# Substitutions in a minibinder against an ArsR-type helix-turn-helix protein

A tryptophan on a β-strand was the landmark of this binding site, which also took in a short loop and the faces of nearby helices. The target was an HTH arsR-type domain-containing protein from Pseudomonadota, and the binder was a helical minibinder of 93 residues. All structures and binding changes described here were computed, and none was measured in the lab.

Target sequence: MIDVDLAHKALAHPFRRIVLRWLKAPDTLLANAARLRSQHGVPLSSIAARSGLSQSTVSAHIAVLCEAGLIVATQVGQWRFVARDDSGIAAFVAQVVSDL

Starting binder sequence: MAEEELKAIFEALERKDLEEAKRLFKEFAKKYGLNPEHARAQESEIDSFISLRRKGKLSDEEADDMVALNKEHLILRVERLMPALRRFLYRFA

Modelled complex:
């Protein structure tokens, strides 16, 4: 079950859409350090490095996307990993198709 | 020039000479006029590495991972700020 209103609000910001696009192609974030890519996605700090935004600014955007059910954040050791929530995104898309 | 200076930073990270890596990066950032806020972000990541290592909070594997991550993040930041170096940066991957 996806909160469609929260998902629409999360996607209204251009940077949050960019994050989702980057997470579709994680090679663009960790092309040269492939071992660090995991089943949990990529480090939040890599998104900060790529975007040029502070980690705190990126973290706030990640929190909005997580709350909307569009991405998952996981702590593994010293790293906070971020990945697409494929089921959440699929549920949102299905609801949009059904409603519009 | 810029390539040789970047090479020195990468090599310091690889041997985990983190204070030297930080010093070299600060000199590089100043010399090439990197945006101060972006430069501080990279320095902060090196500082976090130094702190965790000093506290004994990193396994050998985690330390190697932090080297790789710091190198990758340096590539991402310099490429964005100095696109002409893109091909050179990717040789360190």
């Amino acid at each position: 079950m996806i909160d469609v209103d929260l998902a629409h609000k999360a996607l209204a910001h251009p940077f949050r859409r960019i994050v989702l696009r980057w997470l579709k192609a994680p090679d663009t974030l960790l092309a040269n350090a492939a071992r660090l890519r995991s089943q949990h996605g990529v480090p939040l700090s890599s998104i900060a490095a790529r975007s040029g935004l502070s980690q705190s600014t990126v973290s706030a955007h990640i929190a909005v996307l997580c709350e909307a059910g569009l991405i998952v954040a996981t702590q593994v050791g010293q790293w906070r990993f971020v990945a697409r929530d494929d089921s959440g995104i699929a549920a949102f898309v299905a609801q949009v198709v059904s409603d519009l | 020039m810029a390539e040789e200076e970047l090479k020195a930073i990468f090599e310091a990270l690889e041997r985990k000479d983190l204070e030297e890596a930080k010093r070299l990066f600060k000199e590089f950032a100043k010399k090439y006029g990197l945006n101060p806020e972006h430069a501080r972000a990279q320095e902060s990541e090196i500082d976090s590495f130094i702190s965790l290592r000093r506290k004994g909070k990193l396994s050998d594997e985690e330390a190697d991972d932090m080297v790789a991550l710091n190198k990758e993040h340096l590539i991402l930041r310099v490429e964005r700020l100095m696109p002409a170096l893109r091909r050179f940066l990717y040789r360190f991957a």

In the starting model, binder helix 4 made most of the contacts, running from target R35 and W79 past the L30–A33 loop to S46, A49 and R50. Each step was made on the best design up to that point, called the parent sequence, and compared with it. Substitutions always refer to the binder.

## 1. Y32->N

Binder Y32, in helix 2, had no lasting contact with the target. Carrying Y32->N, the modelled complex appeared about as stable as that of the parent sequence, which was retained. Asparagine made no lasting contact either, suggesting that the position lay outside the interface.

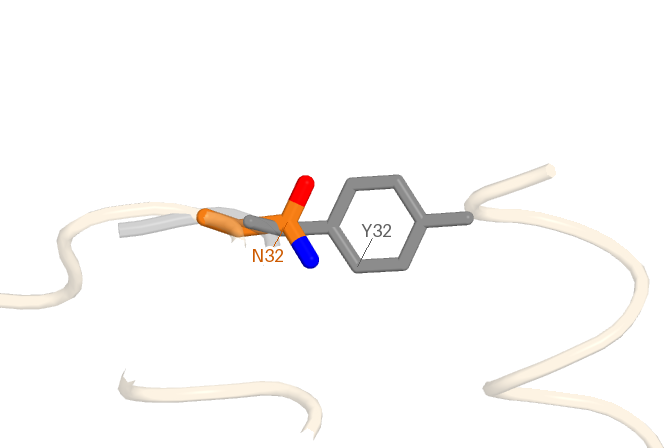
Y32->N is shown with the old side chain in gray and the new one in orange, and no target residue (blue in the close-ups) is near enough to be drawn. Each close-up shows one of several predicted models, with close polar atoms joined by dashes; the text goes by what most predictions agree on, which may be fewer bonds.

## 2. Y90->A

Binder Y90, in helix 5, only grazed target N32. With Y90->A, predicted binding was essentially unaffected, and the substitution was not kept. Alanine had no regular partner on the target, so the ring's glancing contact had probably been worth little.

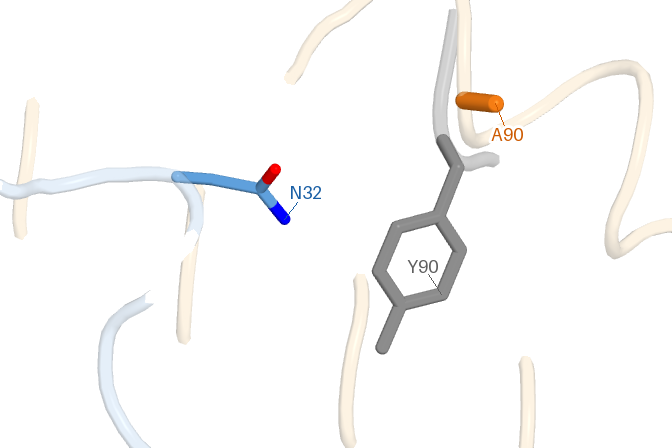
Y90->A is shown beside target N32.

## 3. H38->Y + L58->Q + E72->Q

Binder H38, in helix 3, lay against target G52 and hydrogen-bonded to its backbone, while loop residue L58 brushed target Q78. Binder E72, in helix 4, touched target L30 and N32 and hydrogen-bonded to the backbone of A31, N32 and A33. By prediction, H38->Y + L58->Q + E72->Q likely left complex formation unaffected, and the parent sequence stayed.

Y38 still touched target G52 but lacked the hydrogen bond, and Q58 made no lasting contact. Q72 rested on target L29 and L30 and bonded to the L29 backbone, while binder E62 and D65 lost touch with target W79. The substitutions may each have mattered little, or their effects may have cancelled.

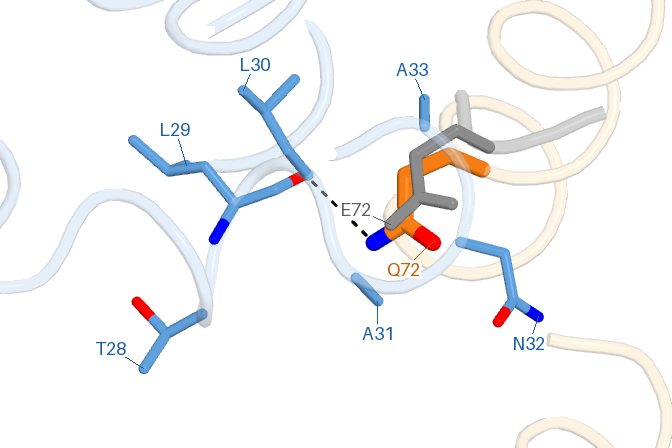
E72->Q is shown with target residues T28 through A33.

## 4. R77->L

Binder R77, in helix 4, rested against target A49. Following R77->L, the complex showed greatly impaired binding in the prediction, and the variant was dropped. The binder could no longer be placed reliably on the target. One contact with an alanine hardly explained so large a loss, though arginine's length or charge may have mattered.

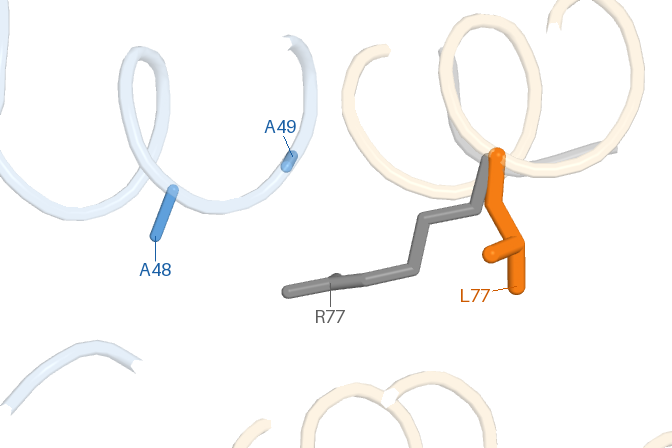
R77->L is shown beside target A48 and A49.

## 5. D65->S + R77->S + A93->T

Binder D65, in helix 4, formed a salt bridge with target R35 and touched L36 and W79. Binder R77 met target A49, and the C-terminal A93 met target N32. Our calculations indicated that D65->S + R77->S + A93->T strongly disfavored complex formation, so the set was discarded.

No dependable binding arrangement emerged. Losing R77 might have been enough, given step 4, but the other two substitutions could also have contributed.

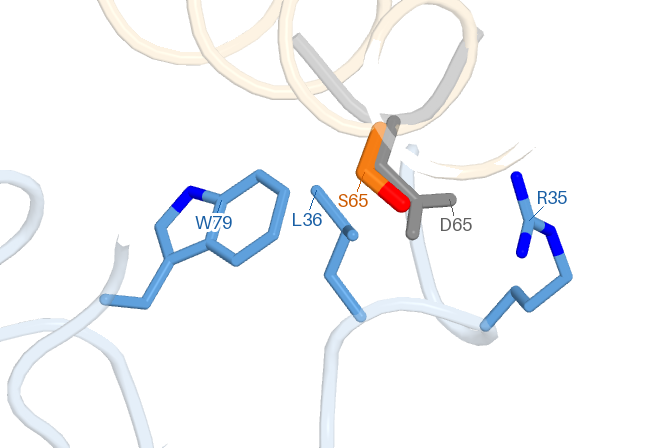
D65->S is shown with target R35, L36 and W79, with the variant laid onto the earlier design's pose.

## 6. E72->L

Binder E72 lay against target L30 and N32, hydrogen-bonding to the loop backbone from A31 to A33. Where E72->L was made, the binder's predicted affinity climbed sharply, and this variant became the parent sequence.

Leucine gave up the hydrogen bonds and nestled against target L30 and L36. Target R35 gained a salt bridge with binder D64 and a hydrogen bond with the backbone of binder E61, while binder E62 left target W79 and binder D65 left target L36. Glutamate may have been too long to sit comfortably against the loop, whereas the shorter leucine could fit and bury nonpolar surface.

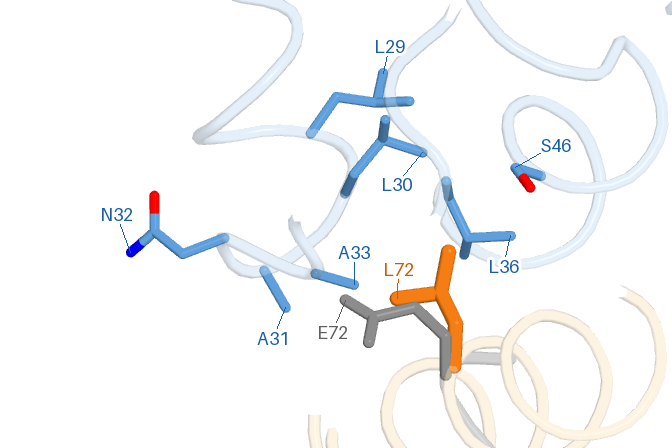
E72->L is shown with target L29 through A33, L36 and S46.

## 7. A93->K

In the new parent sequence, the binder's terminal A93 touched target A31. Carrying A93->K, the modelled complex appeared less stable, and alanine was retained.

Lysine still touched target A31, but binder Y90 lost its contact with that residue, and binder R80 lost a hydrogen bond to the backbone of target R50. The long, charged side chain may have nudged this end of the binder out of position.

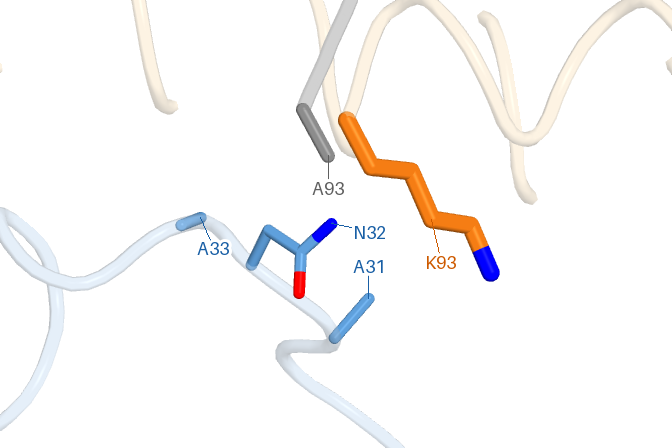
A93->K is shown beside target A31, N32 and A33.

## 8. L72->K

Binder L72 sat against the nonpolar side chains of target L30 and L36. In the case of L72->K, predicted binding suffered, so leucine stayed.

Lysine reached instead to target L29 and hydrogen-bonded to the T28 backbone. Binder I75, L76 and Y90 also gathered on target L29, while binder E61 and D64 lost their bonds to target R35. A long, positive side chain seemed ill suited to the spot that leucine had filled.

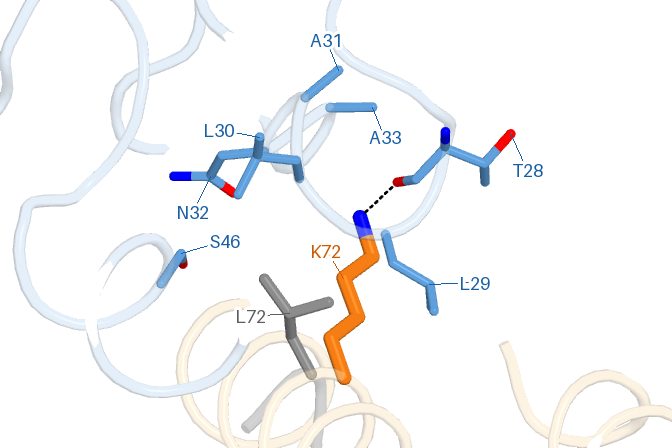
L72->K is shown with target T28 through A33 and S46.

## 9. E61->D + L72->D + Y90->R

Binder E61, in helix 4, hydrogen-bonded through its backbone to target R35, and L72 lay on target L30 and L36. Binder Y90 touched target A31 and hydrogen-bonded to R50. According to the model, E61->D + L72->D + Y90->R likely favored complex formation, and all three were carried forward.

D61 formed a salt bridge with target R35 as binder D64 lost its own, and R90 had no lasting contact. D72 tucked against target L30, A31 and N32, hydrogen-bonding to the A31–A33 backbone and the N32 side chain. Aspartate has roughly leucine's shape and glutamate's charge, so it plausibly combined a close fit with bonds to backbone NH groups. Its share of the gain was not isolated, however.

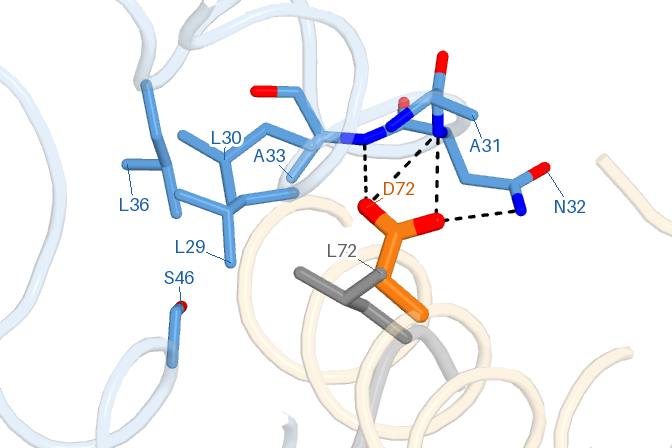
L72->D is shown with target L29 through A33, L36 and S46.

## 10. A68->S + L69->F + R77->T

On binder helix 4, A68 touched target N32 and A33, L69 sat among target A33, L36, P43 and W79, and R77 met target A49. Following A68->S + L69->F + R77->T, the complex showed severely impaired computed binding, and none of them was kept.

The binder docked differently, with F69 on target H13 and P14 and neither S68 nor T77 holding a contact. Phenylalanine may have been too bulky for leucine's niche, although replacing R77 had already proved costly by itself.

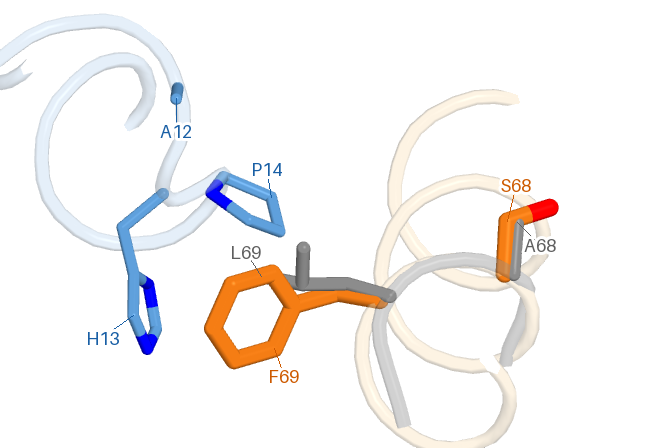
L69->F + A68->S is shown with target A12, H13 and P14, with the old binder laid onto the new pose.

## 11. L76->Q

Binder L76, in helix 4, lay against target L29, A49 and R50. Our calculations indicated that L76->Q disfavored complex formation, and the parent sequence was retained.

Glutamine kept the contacts with target A49 and R50 but not L29, while binder R80 picked up target G52. The polar amide was probably a poorer match than leucine for this partly nonpolar surface.

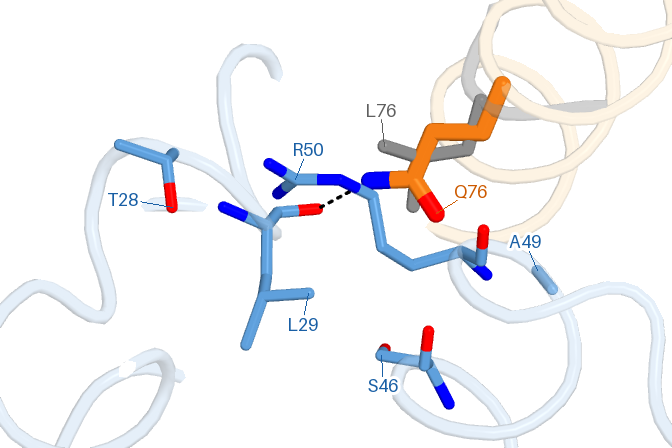
L76->Q is shown with target T28, L29, S46, A49 and R50.

## 12. A84->G

Binder A84, in helix 5, had no persistent partner on the target. Where A84->G was made, predicted affinity was roughly preserved, and the substitution was not adopted.

Glycine likewise stayed clear of the target. Binder R80 gained contact with target G52 and binder D65 stopped resting on target R35, apparently with little net effect.

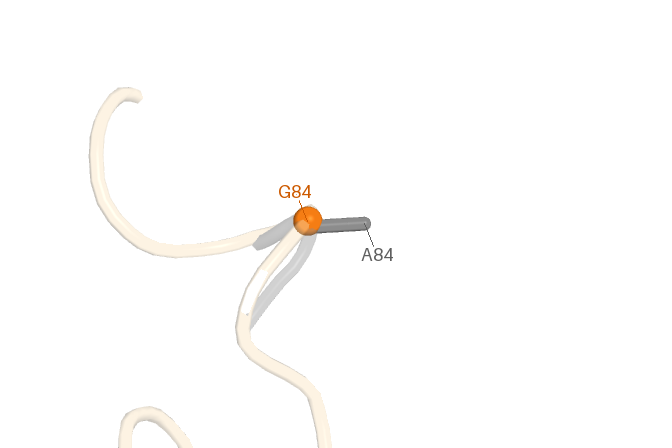
A84->G is shown with no target residue near enough to be drawn.

## 13. L58->F

Binder L58, in the loop before helix 4, made only a glancing contact with target Q78. Carrying L58->F, the modelled complex appeared more stable, and the substitution joined the parent sequence.

Phenylalanine itself held no lasting contact with the target. Binder K71 left target N32, and binder R80 gained target G52, as it had in steps 11 and 12 without any improvement. The contacts therefore did not explain the gain.

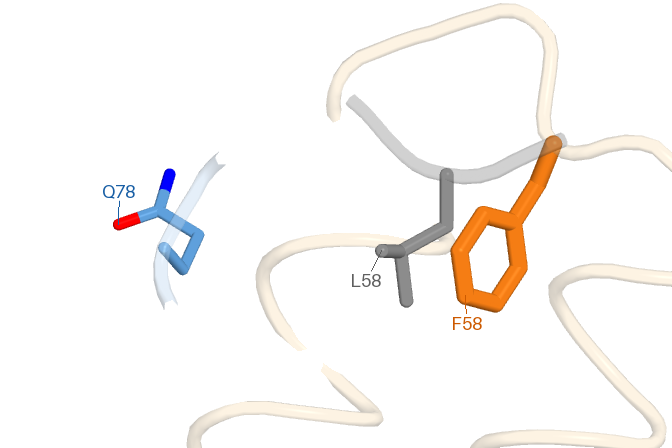
L58->F is shown beside target Q78.

## 14. D72->V

Binder D72 fitted against the target's L30–A33 loop, hydrogen-bonding to its backbone and to the N32 side chain. With D72->V, predicted binding suffered heavily, so aspartate stayed.

Valine touched only target L29. Binder D65 lost its salt bridge to target R35, and binder A68 came away from target N32 and A33. Binder F58, I75 and R90 found new partners in target Q78, L29 and D27, respectively, without making up the loss. Valine could not form aspartate's hydrogen bonds and, being short and β-branched, probably could not reproduce leucine's packing either.

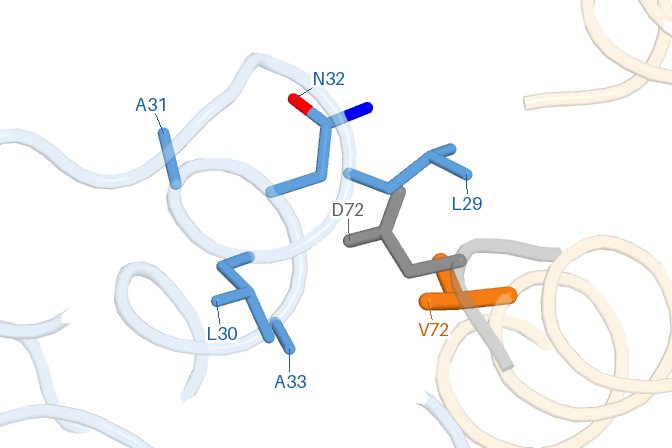
D72->V is shown with target residues L29 through A33.

## 15. L52->T + D65->S + F92->Y

Binder L52, in helix 3, rested on target Q78, and D65 paired with target R35 while touching L36. Binder F92, in helix 5, hydrogen-bonded through its backbone to target N32. In the model, L52->T + D65->S + F92->Y likely disfavored complex formation by a wide margin, and the set was dropped.

T52 only skimmed target Q78, and S65 kept target L36 but lost the salt bridge. Y92 retained the backbone bond, while binder L69 and K71 gained contacts with target A33 and N32, respectively. The missing charge pair was a plausible cause, though D65->S was never tested alone.

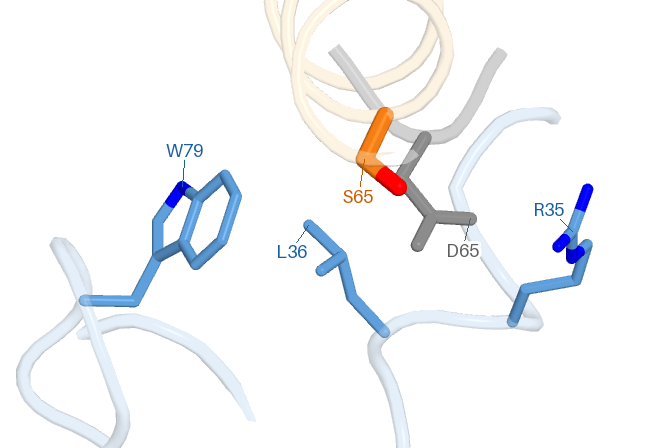
D65->S is shown with target R35, L36 and W79.

## 16. D61->E + A68->Q + D72->E

Binder D61 by now only grazed target R35, A68 sat against target N32 and A33, and D72 was bonded to the same loop. Following D61->E + A68->Q + D72->E, the complex showed much weaker predicted binding, and the parent sequence stayed.

E61 formed a salt bridge with target R35, but Q68 held no contact. E72 kept hydrogen bonds to the backbone of target A31 and N32 while losing those to A33 and the N32 side chain, and binder F92 lost its bond to target N32. Longer side chains at 68 and 72 may have held the loop away from helix 4, though their effects could not be separated.

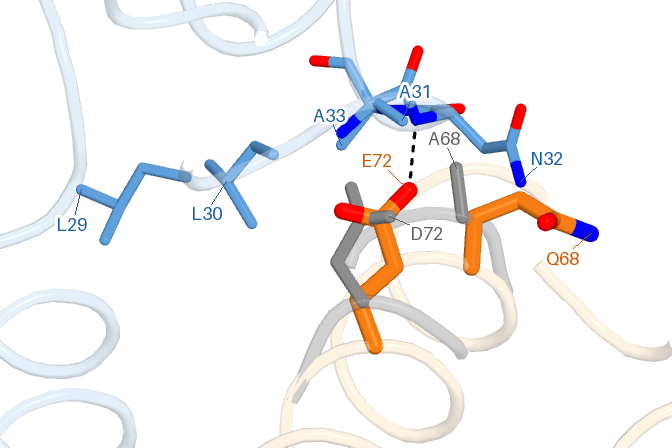
D72->E + A68->Q is shown with target residues L29 through A33.

## 17. M66->K + A68->V + D72->N

Binder M66, in helix 4, lay on target W79, while A68 and D72 met the target's L30–A33 loop. Our calculations indicated that M66->K + A68->V + D72->N strongly disfavored complex formation, and the set was discarded.

The binder's placement was too uncertain for contacts to be read. A charge beside the tryptophan, extra bulk at 68 or the loss of the carboxylate at 72 could each have contributed.

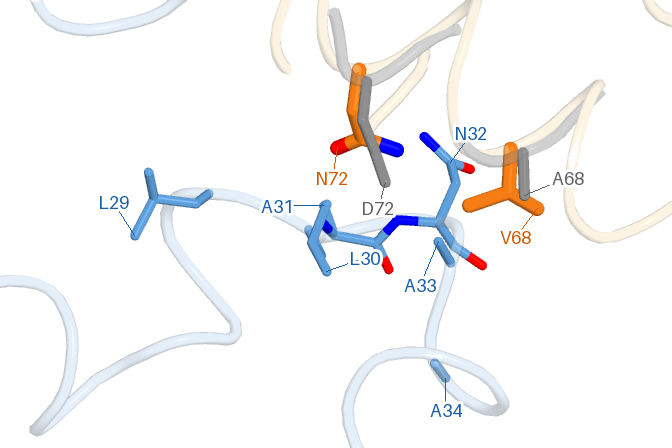
D72->N + A68->V is shown with target L29 through A34, with the variant laid onto the earlier design's pose.

## The best design and what the target favored

The best design came from step 13. It differed from the start by L58->F + E61->D + E72->D + Y90->R and was predicted to bind far better, with a confidently modelled interface.

Final binder sequence: MAEEELKAIFEALERKDLEEAKRLFKEFAKKYGLNPEHARAQESEIDSFISLRRKGKFSDDEADDMVALNKDHLILRVERLMPALRRFLRRFA

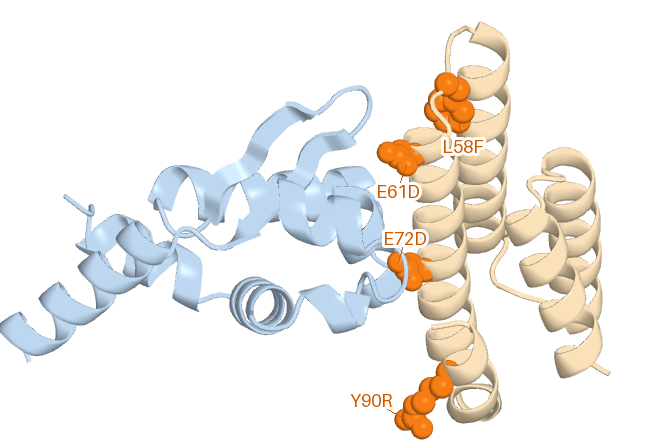
The whole final complex is shown with the target in pale blue, the binder in pale orange and the side chains that differ from the start as orange spheres.

The predictions favored an interface carried by binder helix 4, with a closely fitting side chain at position 72 against the target's L30–A33 loop. The best design used aspartate there to bond to the loop backbone, and leucine offered a nonpolar alternative that far outdid glutamate. Nearby, the models favored an acidic residue at 65 for target R35, a small one at 68 against the loop, and methionine at 66 and leucine at 69 on target W79, although these preferences rested on combined substitutions.

Further along the helix, single substitutions supported leucine at 76 and arginine at 77, both against target A49. Binder H73 hydrogen-bonded to target S46, and binder R80 to the backbone of target A49 and R50, but neither was varied. Phenylalanine at binder position 58 helped for reasons that remained unclear.

The predictions argued against lysine or valine at 72, glutamine at 76, lysine at 93 and the replacement of R77. More tentatively, they also disfavored removing the charge at 65 or adding bulk at 68 and 69.